# Mutating a nanobody against a Thermofilum exosome protein

The nanobody covered a patch of the Thermofilum exosome protein where a helical face lies beside the edge of a β-sheet. The patch mixes charged side chains, exposed backbone and hydrophobic surface.

Target sequence: MELPGLKEPVRIELSCHVHATEDEQKVLRALWNVLPEHMRESGRVSVTSFKARGYYGNPILIITASVSGPEAKEVLEHLFEKLSSEDRKYLSATLNARLQGGKLYLRLNKQKAYAGVIGLSEGDDVIRVVVSFKRK

Starting nanobody: QVQLVESGGGLVQAGGSLRLSCAASGSISLIIRMGWYRQAPGKQRELVAAINSLGSTNYADSVKGRFTISRDNAKNTVYLQMNSLKPGDTAVYYCNLRKVVSGGRADYWGQGTQVTVSS

Folding the sequences together gives this model.
Amino acid sequence: MELPGLKEPVRIELSCHVHATEDEQKVLRALWNVLPEHMRESGRVSVTSFKARGYYGNPILIITASVSGPEAKEVLEHLFEKLSSEDRKYLSATLNARLQGGKLYLRLNKQKAYAGVIGLSEGDDVIRVVVSFKRK
Amino acid sequence: QVQLVESGGGLVQAGGSLRLSCAASGSISLIIRMGWYRQAPGKQRELVAAINSLGSTNYADSVKGRFTISRDNAKNTVYLQMNSLKPGDTAVYYCNLRKVVSGGRADYWGQGTQVTVSS
Repeated sequence: MELPGLKEPVRIELSCHVHATEDEQKVLRALWNVLPEHMRESGRVSVTSFKARGYYGNPILIITASVSGPEAKEVLEHLFEKLSSEDRKYLSATLNARLQGGKLYLRLNKQKAYAGVIGLSEGDDVIRVVVSFKRK
Repeated sequence: QVQLVESGGGLVQAGGSLRLSCAASGSISLIIRMGWYRQAPGKQRELVAAINSLGSTNYADSVKGRFTISRDNAKNTVYLQMNSLKPGDTAVYYCNLRKVVSGGRADYWGQGTQVTVSS
């Protein structure tokens, strides 16, 4: 896949909301499953959580995992390789709408990720992926 | 806040076996891994065995084939089965839990349990 005006990813950030009714450990597992297996416990993956409030004031925990440097390229390639042919077609057809300000925005199916499957999704309850690229 | 309570240490003859237990309580969600470290007098604390939240295990080369880590998720307890013990295994064994917090990753430690292997 070739991205216009962009060469190499320098950072990838994954984030996911944990709603009050959800098991936090299961959501962490969903995030972990998006990464290549050898990276999951690596100190090169920065992971954190913080509490926020949703639109109705309801408590939400947000878990964020990020990778910088050469490993960001490996994660992005991993994501593209694991997507189905249908998802890759959809991504290619919508690529320009997903590029903004030198970043690529993807949404992944949270339930599939918990099961170890990487798939695109739409809606609000997803794993959000933000890829930052080197400037030209 | 996380509390870790170790048990199962003691004195054993070379070639014998011990089983260590570590029960976790408190704020124990978002666990990345749990494990066992050991420290002999005058030496640095070293990893012995770890098990992550997905069940994958990691062992120090010096204990592979002799020690087995396992986890009971329902009890938030990890175990270290130590077989074919050698005098060089003598150390204080510490339970460790690593979890996600707002500052990144946090490690929590138990008080330690003494394992002494006599020849």

All structures and effects described here were computed from models of the interface, and none was measured. Numbering is sequential along each chain, without an antibody numbering scheme. Each mutant was compared with the parent sequence, meaning the best design at that point.

At the start, the binder's CDR1 lay against target E24, Q25, L28, W32 and I63. CDR2 reached target R29, R40 and E41, while CDR3 ran along the target strand from V47 to S49.

## S56T and V101L

This mutant was predicted to diminish binding. In the parent, binder S56 in CDR2 only grazed target E37, while the backbone of V101 in CDR3 hydrogen-bonded to target T48 and S49. The mutant could not be placed reliably, so its contacts were unknown. Leucine favors an extended backbone less than valine does, which may have mattered, but neither mutation was tested alone.

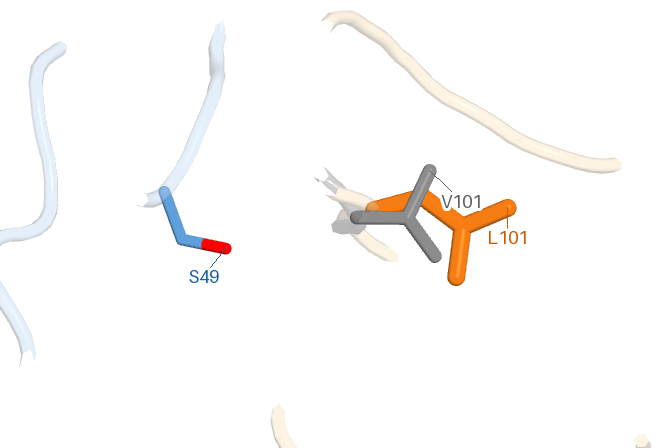
V101L near target S49, with the old side chain in gray, the new one in orange and target residues in blue. Each close-up shows one of several predicted models, with close polar atoms joined by dashes; the text goes by what most predictions agree on, which may be fewer bonds.

## S29Y, L30F, N52A and G104V

Together these mutations scored far below the parent. Binder S29 and N52 had hydrogen-bonded to target E24 and E41, respectively. L30 had nestled against target E24, L28 and I63, and G104 had skimmed target V47 and T48. Bulky rings in CDR1, the loss of a polar group and a stiffer CDR3 were all plausible costs, but no dependable pose emerged to distinguish them.

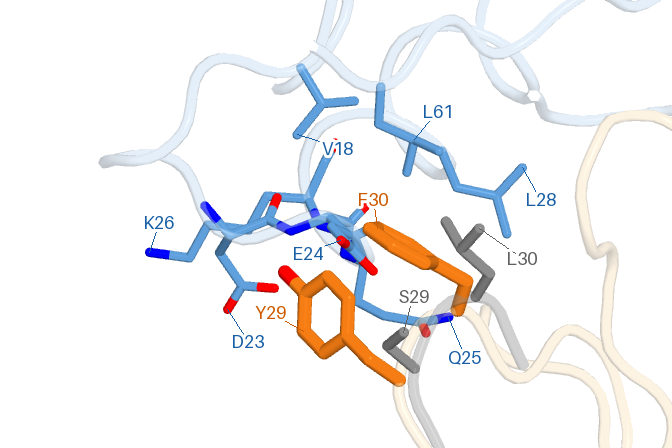
L30F and S29Y laid onto the earlier design's pose, near target E24, Q25, L28 and L61.

## V101R and S102Y

This CDR3 pair was computed to be unfavorable. Both original residues had hydrogen-bonded to target T48 through their backbones, and V101 also paired with target S49. The much larger side chains may have disturbed that arrangement, although the mutant's position was too uncertain to tell.

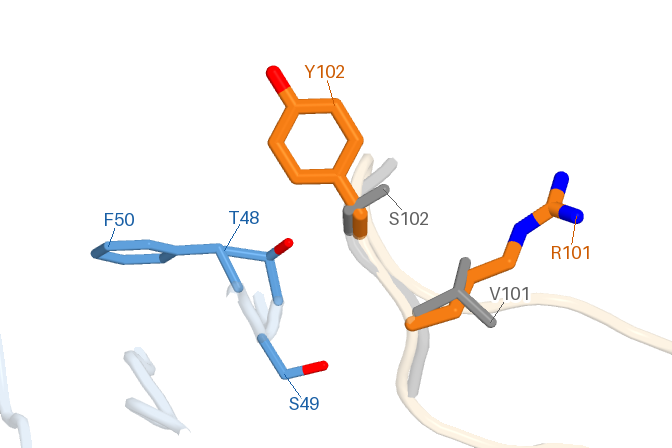
V101R and S102Y beside target T48, S49 and F50.

## S53G and S56T

These CDR2 mutations were predicted to be tolerated, with no clear gain, and the parent was kept. Binder S53 had brushed target Q25 and W32, whereas glycine brushed only Q25. T56 lost the serine's faint contact with target E37. Neither serine seemed to contribute much here, which also made V101L the likelier liability in the first mutant.

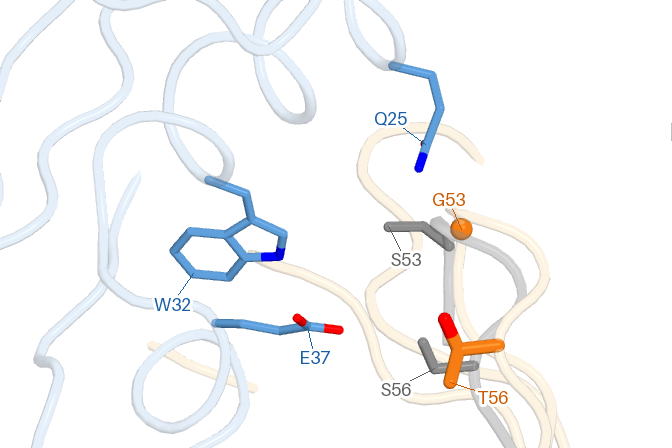
S53G and S56T with target Q25, W32 and E37.

## G104S

This single mutation was expected to hurt binding greatly. Binder G104 had made only glancing contact with target V47 and T48, yet serine left the complex without a trustworthy pose. The contacts did not explain the loss. CDR3 may have needed a backbone bend, or a close approach, that only glycine allows.

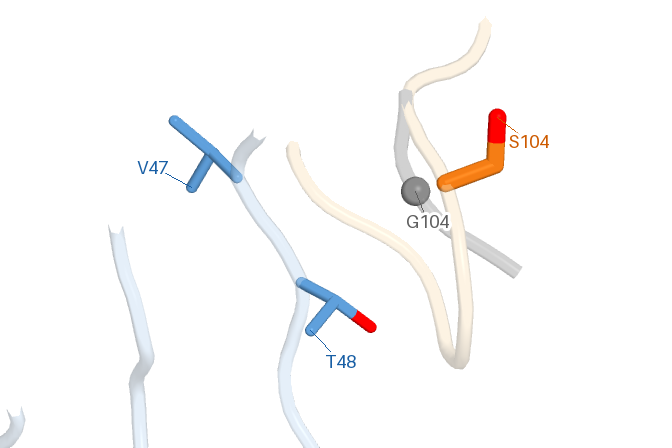
G104S next to target V47 and T48.

## L30H, S56Q, G103L and G104N

This combination was predicted to be severely damaging. It placed a polar ring where binder L30 had met target L28 and I63, lengthened residue 56 near target E37, and replaced both CDR3 glycines close to target T48. No reliable binding mode was found. Losing G104 might have been enough, but the effects could not be separated.

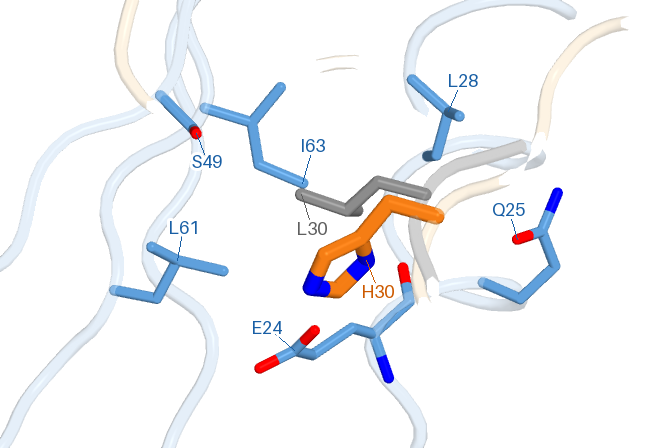
L30H laid onto the earlier design's pose, among target E24, Q25, L28, S49, L61 and I63.

## S53V

This mutation was predicted to boost binding substantially and was carried forward. Where the binder's serine had hardly reached target Q25 and W32, valine pressed against target L28, R29 and W32. Binder L54 also gained contact with W32, although V100 lost contact with target L28. Valine probably covered hydrophobic surface on the helix that both serine and glycine had left unused.

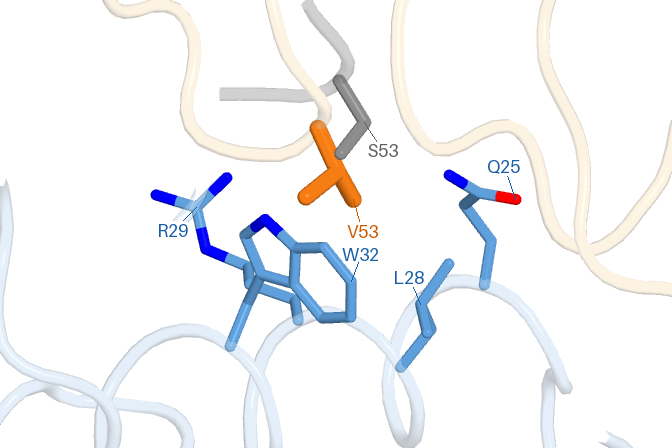
S53V against target Q25, L28, R29 and W32.

## L30G

The glycine mutant scored far below the new parent. Binder L30 had been lodged among target E24, L28, L61 and I63. Glycine kept the backbone hydrogen bond to target Q25 but lost all that side-chain packing. Binder I32 picked up target L28, while R105 slipped off target V47. The leucine appeared to be a hydrophobic anchor between helix and sheet.

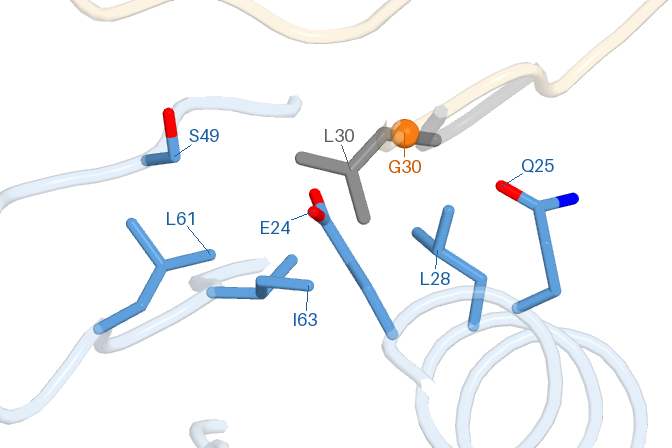
L30G facing target E24, Q25, L28, S49, L61 and I63.

## I31V and V101I

These conservative mutations were computed to be neutral and were not adopted. Binder residue 31 kept its backbone hydrogen bond to target Q25, and residue 101 kept those to target T48 and S49. Both positions worked through the main chain, so exchanging similar β-branched side chains evidently mattered little.

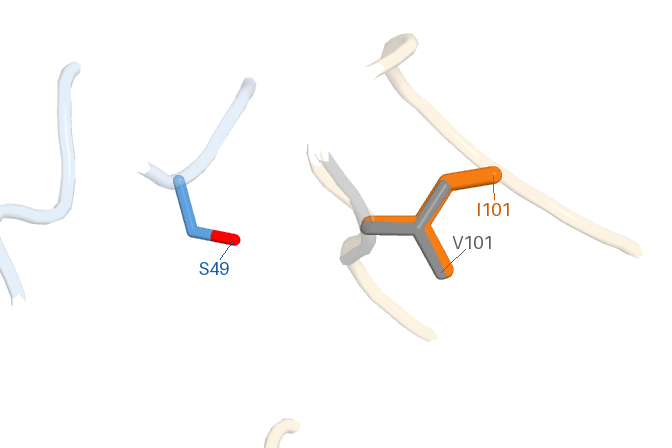
V101I alongside target S49.

## I32L and N52Y

This pair was predicted to be advantageous and became the parent sequence. Binder I32 had rested on target W32, and leucine reached target L28 as well. Y52 gave up the asparagine's hydrogen bond to target E41 but still lay against that residue, and binder S56 now supplied a hydrogen bond to it. Broader hydrophobic coverage with E41 still satisfied could explain the gain, though neither mutation could be credited alone.

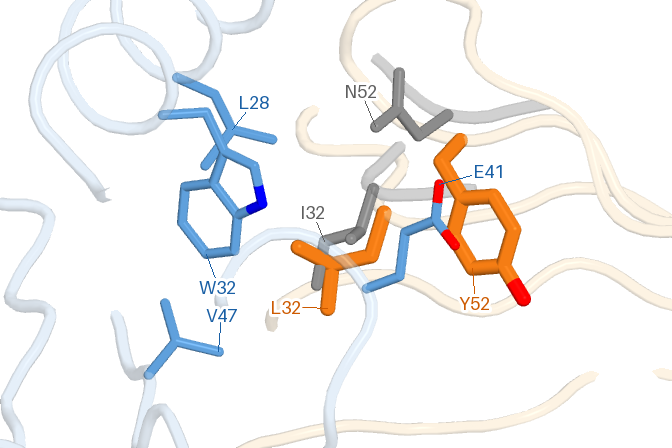
I32L and N52Y with target L28, W32, E41 and V47.

## S29T, I31V, N58P and R105T

This set scored above the parent, and the whole of it was carried forward. Binder T29 retained the hydrogen bond to target E24 with less packing, and V31 retained the backbone bond to target Q25. P58 leaned on target E41, where asparagine had made no lasting contact.

T105 lost the arginine's hydrogen bond to the backbone of target V45 and only grazed target V47. Binder V101 and S102 also lost their bonds to target T48. The proline contact may have contributed, but with these losses the contacts did not clearly explain the improvement.

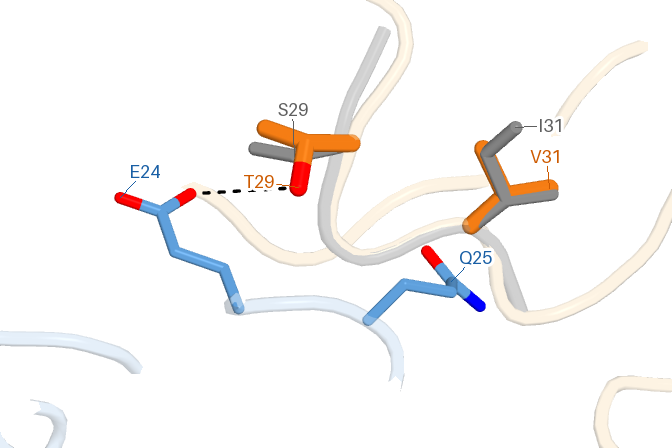
S29T and I31V near target E24 and Q25.

## V100T

This mutation was computed to be highly unfavorable. Binder V100 had sat against target V47, T48 and S49, whereas threonine held only V47. Binder L30 also lost target L28, and a new hydrogen bond from Y52 to the backbone of target E41 did not compensate. Since threonine is nearly the same shape as valine, the site seemed to need a nonpolar side chain.

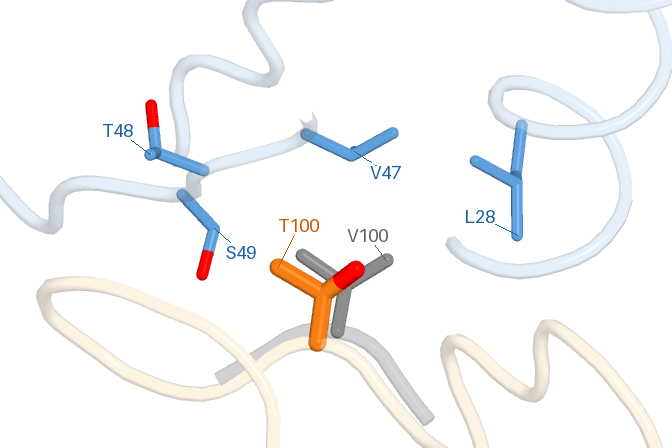
V100T with target L28, V47, T48 and S49.

## T29F, V53S, L54G and V100L

This mutant was expected to hurt binding severely. It removed binder T29's hydroxyl from target E24, reversed the helpful valine at 53, and deleted the L54 side chain that had spanned target R29, W32, N33 and R40. It also enlarged residue 100 against the strand. The model gave no credible pose, so lost helix coverage was a likely but unconfirmed cause.

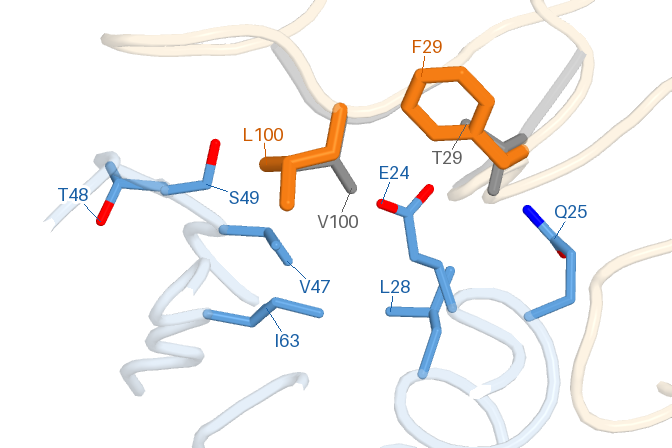
V100L and T29F near target E24, Q25, L28, V47, T48, S49 and I63.

## G104I

Isoleucine here was predicted to diminish binding sharply. It only skimmed target V47, and the backbone pairing with target S49 moved from binder V101 to G103. Binder L32 gained target V47, but L30 lost target L28. CDR3 appeared to have shifted along the strand. With both serine and isoleucine costly, glycine itself seemed to be the requirement.

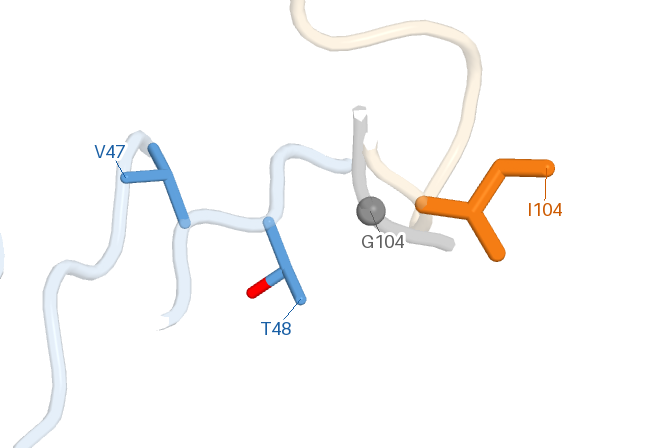
G104I beside target V47 and T48.

## V100G

This mutation scored far below the parent. The binder valine's packing along target V47, T48 and S49 shrank to a faint touch on V47, and L30 again lost target L28. New contacts from binder T29, L32 and V101, to target E24, V47 and T48 respectively, did not offset this. As with threonine, losing valine's nonpolar surface seemed to loosen the neighboring anchor too.

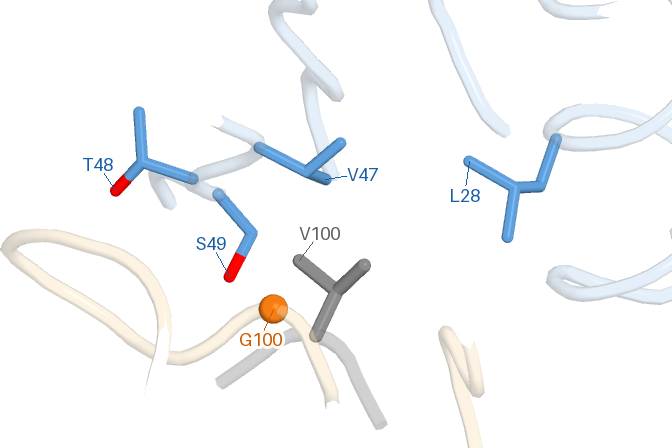
V100G facing target L28, V47, T48 and S49.

## L30R

Arginine was predicted to be damaging, though the drop was smaller than glycine had caused in an earlier parent. It kept the leucine's contacts with target E24, Q25, L61 and I63 and added a salt bridge to E24. However, it lost target L28, which binder V100 picked up. Its long stem probably replaced part of the leucine, but the charge pair did not repay the poorer hydrophobic fit.

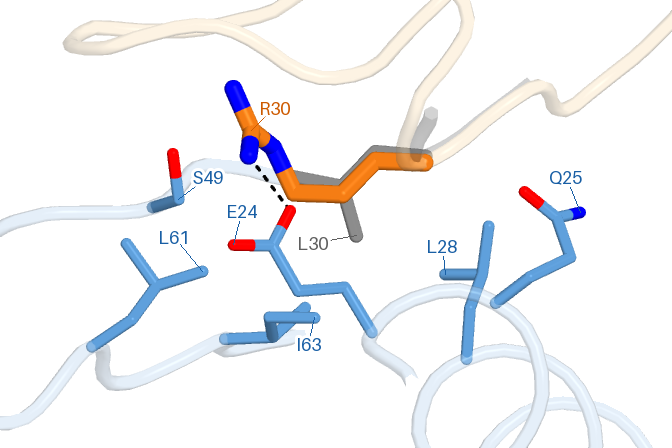
L30R among target E24, Q25, L28, S49, L61 and I63.

## The final design

The best design carried S29T, I31V, I32L, N52Y, S53V, N58P and R105T. It scored far above the starting nanobody, and its interface was modelled with confidence.

Final nanobody: QVQLVESGGGLVQAGGSLRLSCAASGSITLVLRMGWYRQAPGKQRELVAAIYVLGSTPYADSVKGRFTISRDNAKNTVYLQMNSLKPGDTAVYYCNLRKVVSGGTADYWGQGTQVTVSS

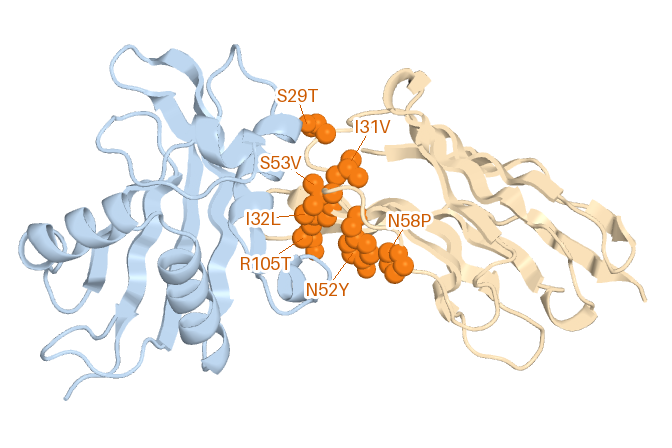
The final complex, with the target in pale blue, the binder in pale orange and side chains that differ from the start as orange spheres.

## What this target wants from a binder

The predictions favored aliphatic side chains over the target's hydrophobic patch. The best-supported were binder L30 against target L28, L61 and I63, V53 against target L28 and W32, and V100 along target V47 to S49. Binder L32 and L54 extended the cover over target W32, although neither was tested alone.

At the rim, the favored design offered hydroxyls from binder T29 and S56 to target E24 and E41, with Y52 and P58 also resting on E41. Binder positions 31 and 101 bonded through their backbones to target Q25 and S49, and accepted either valine or isoleucine.

The predictions argued against replacing binder G104, shrinking L30 or V100, or making either of those anchors polar, even to gain a salt bridge.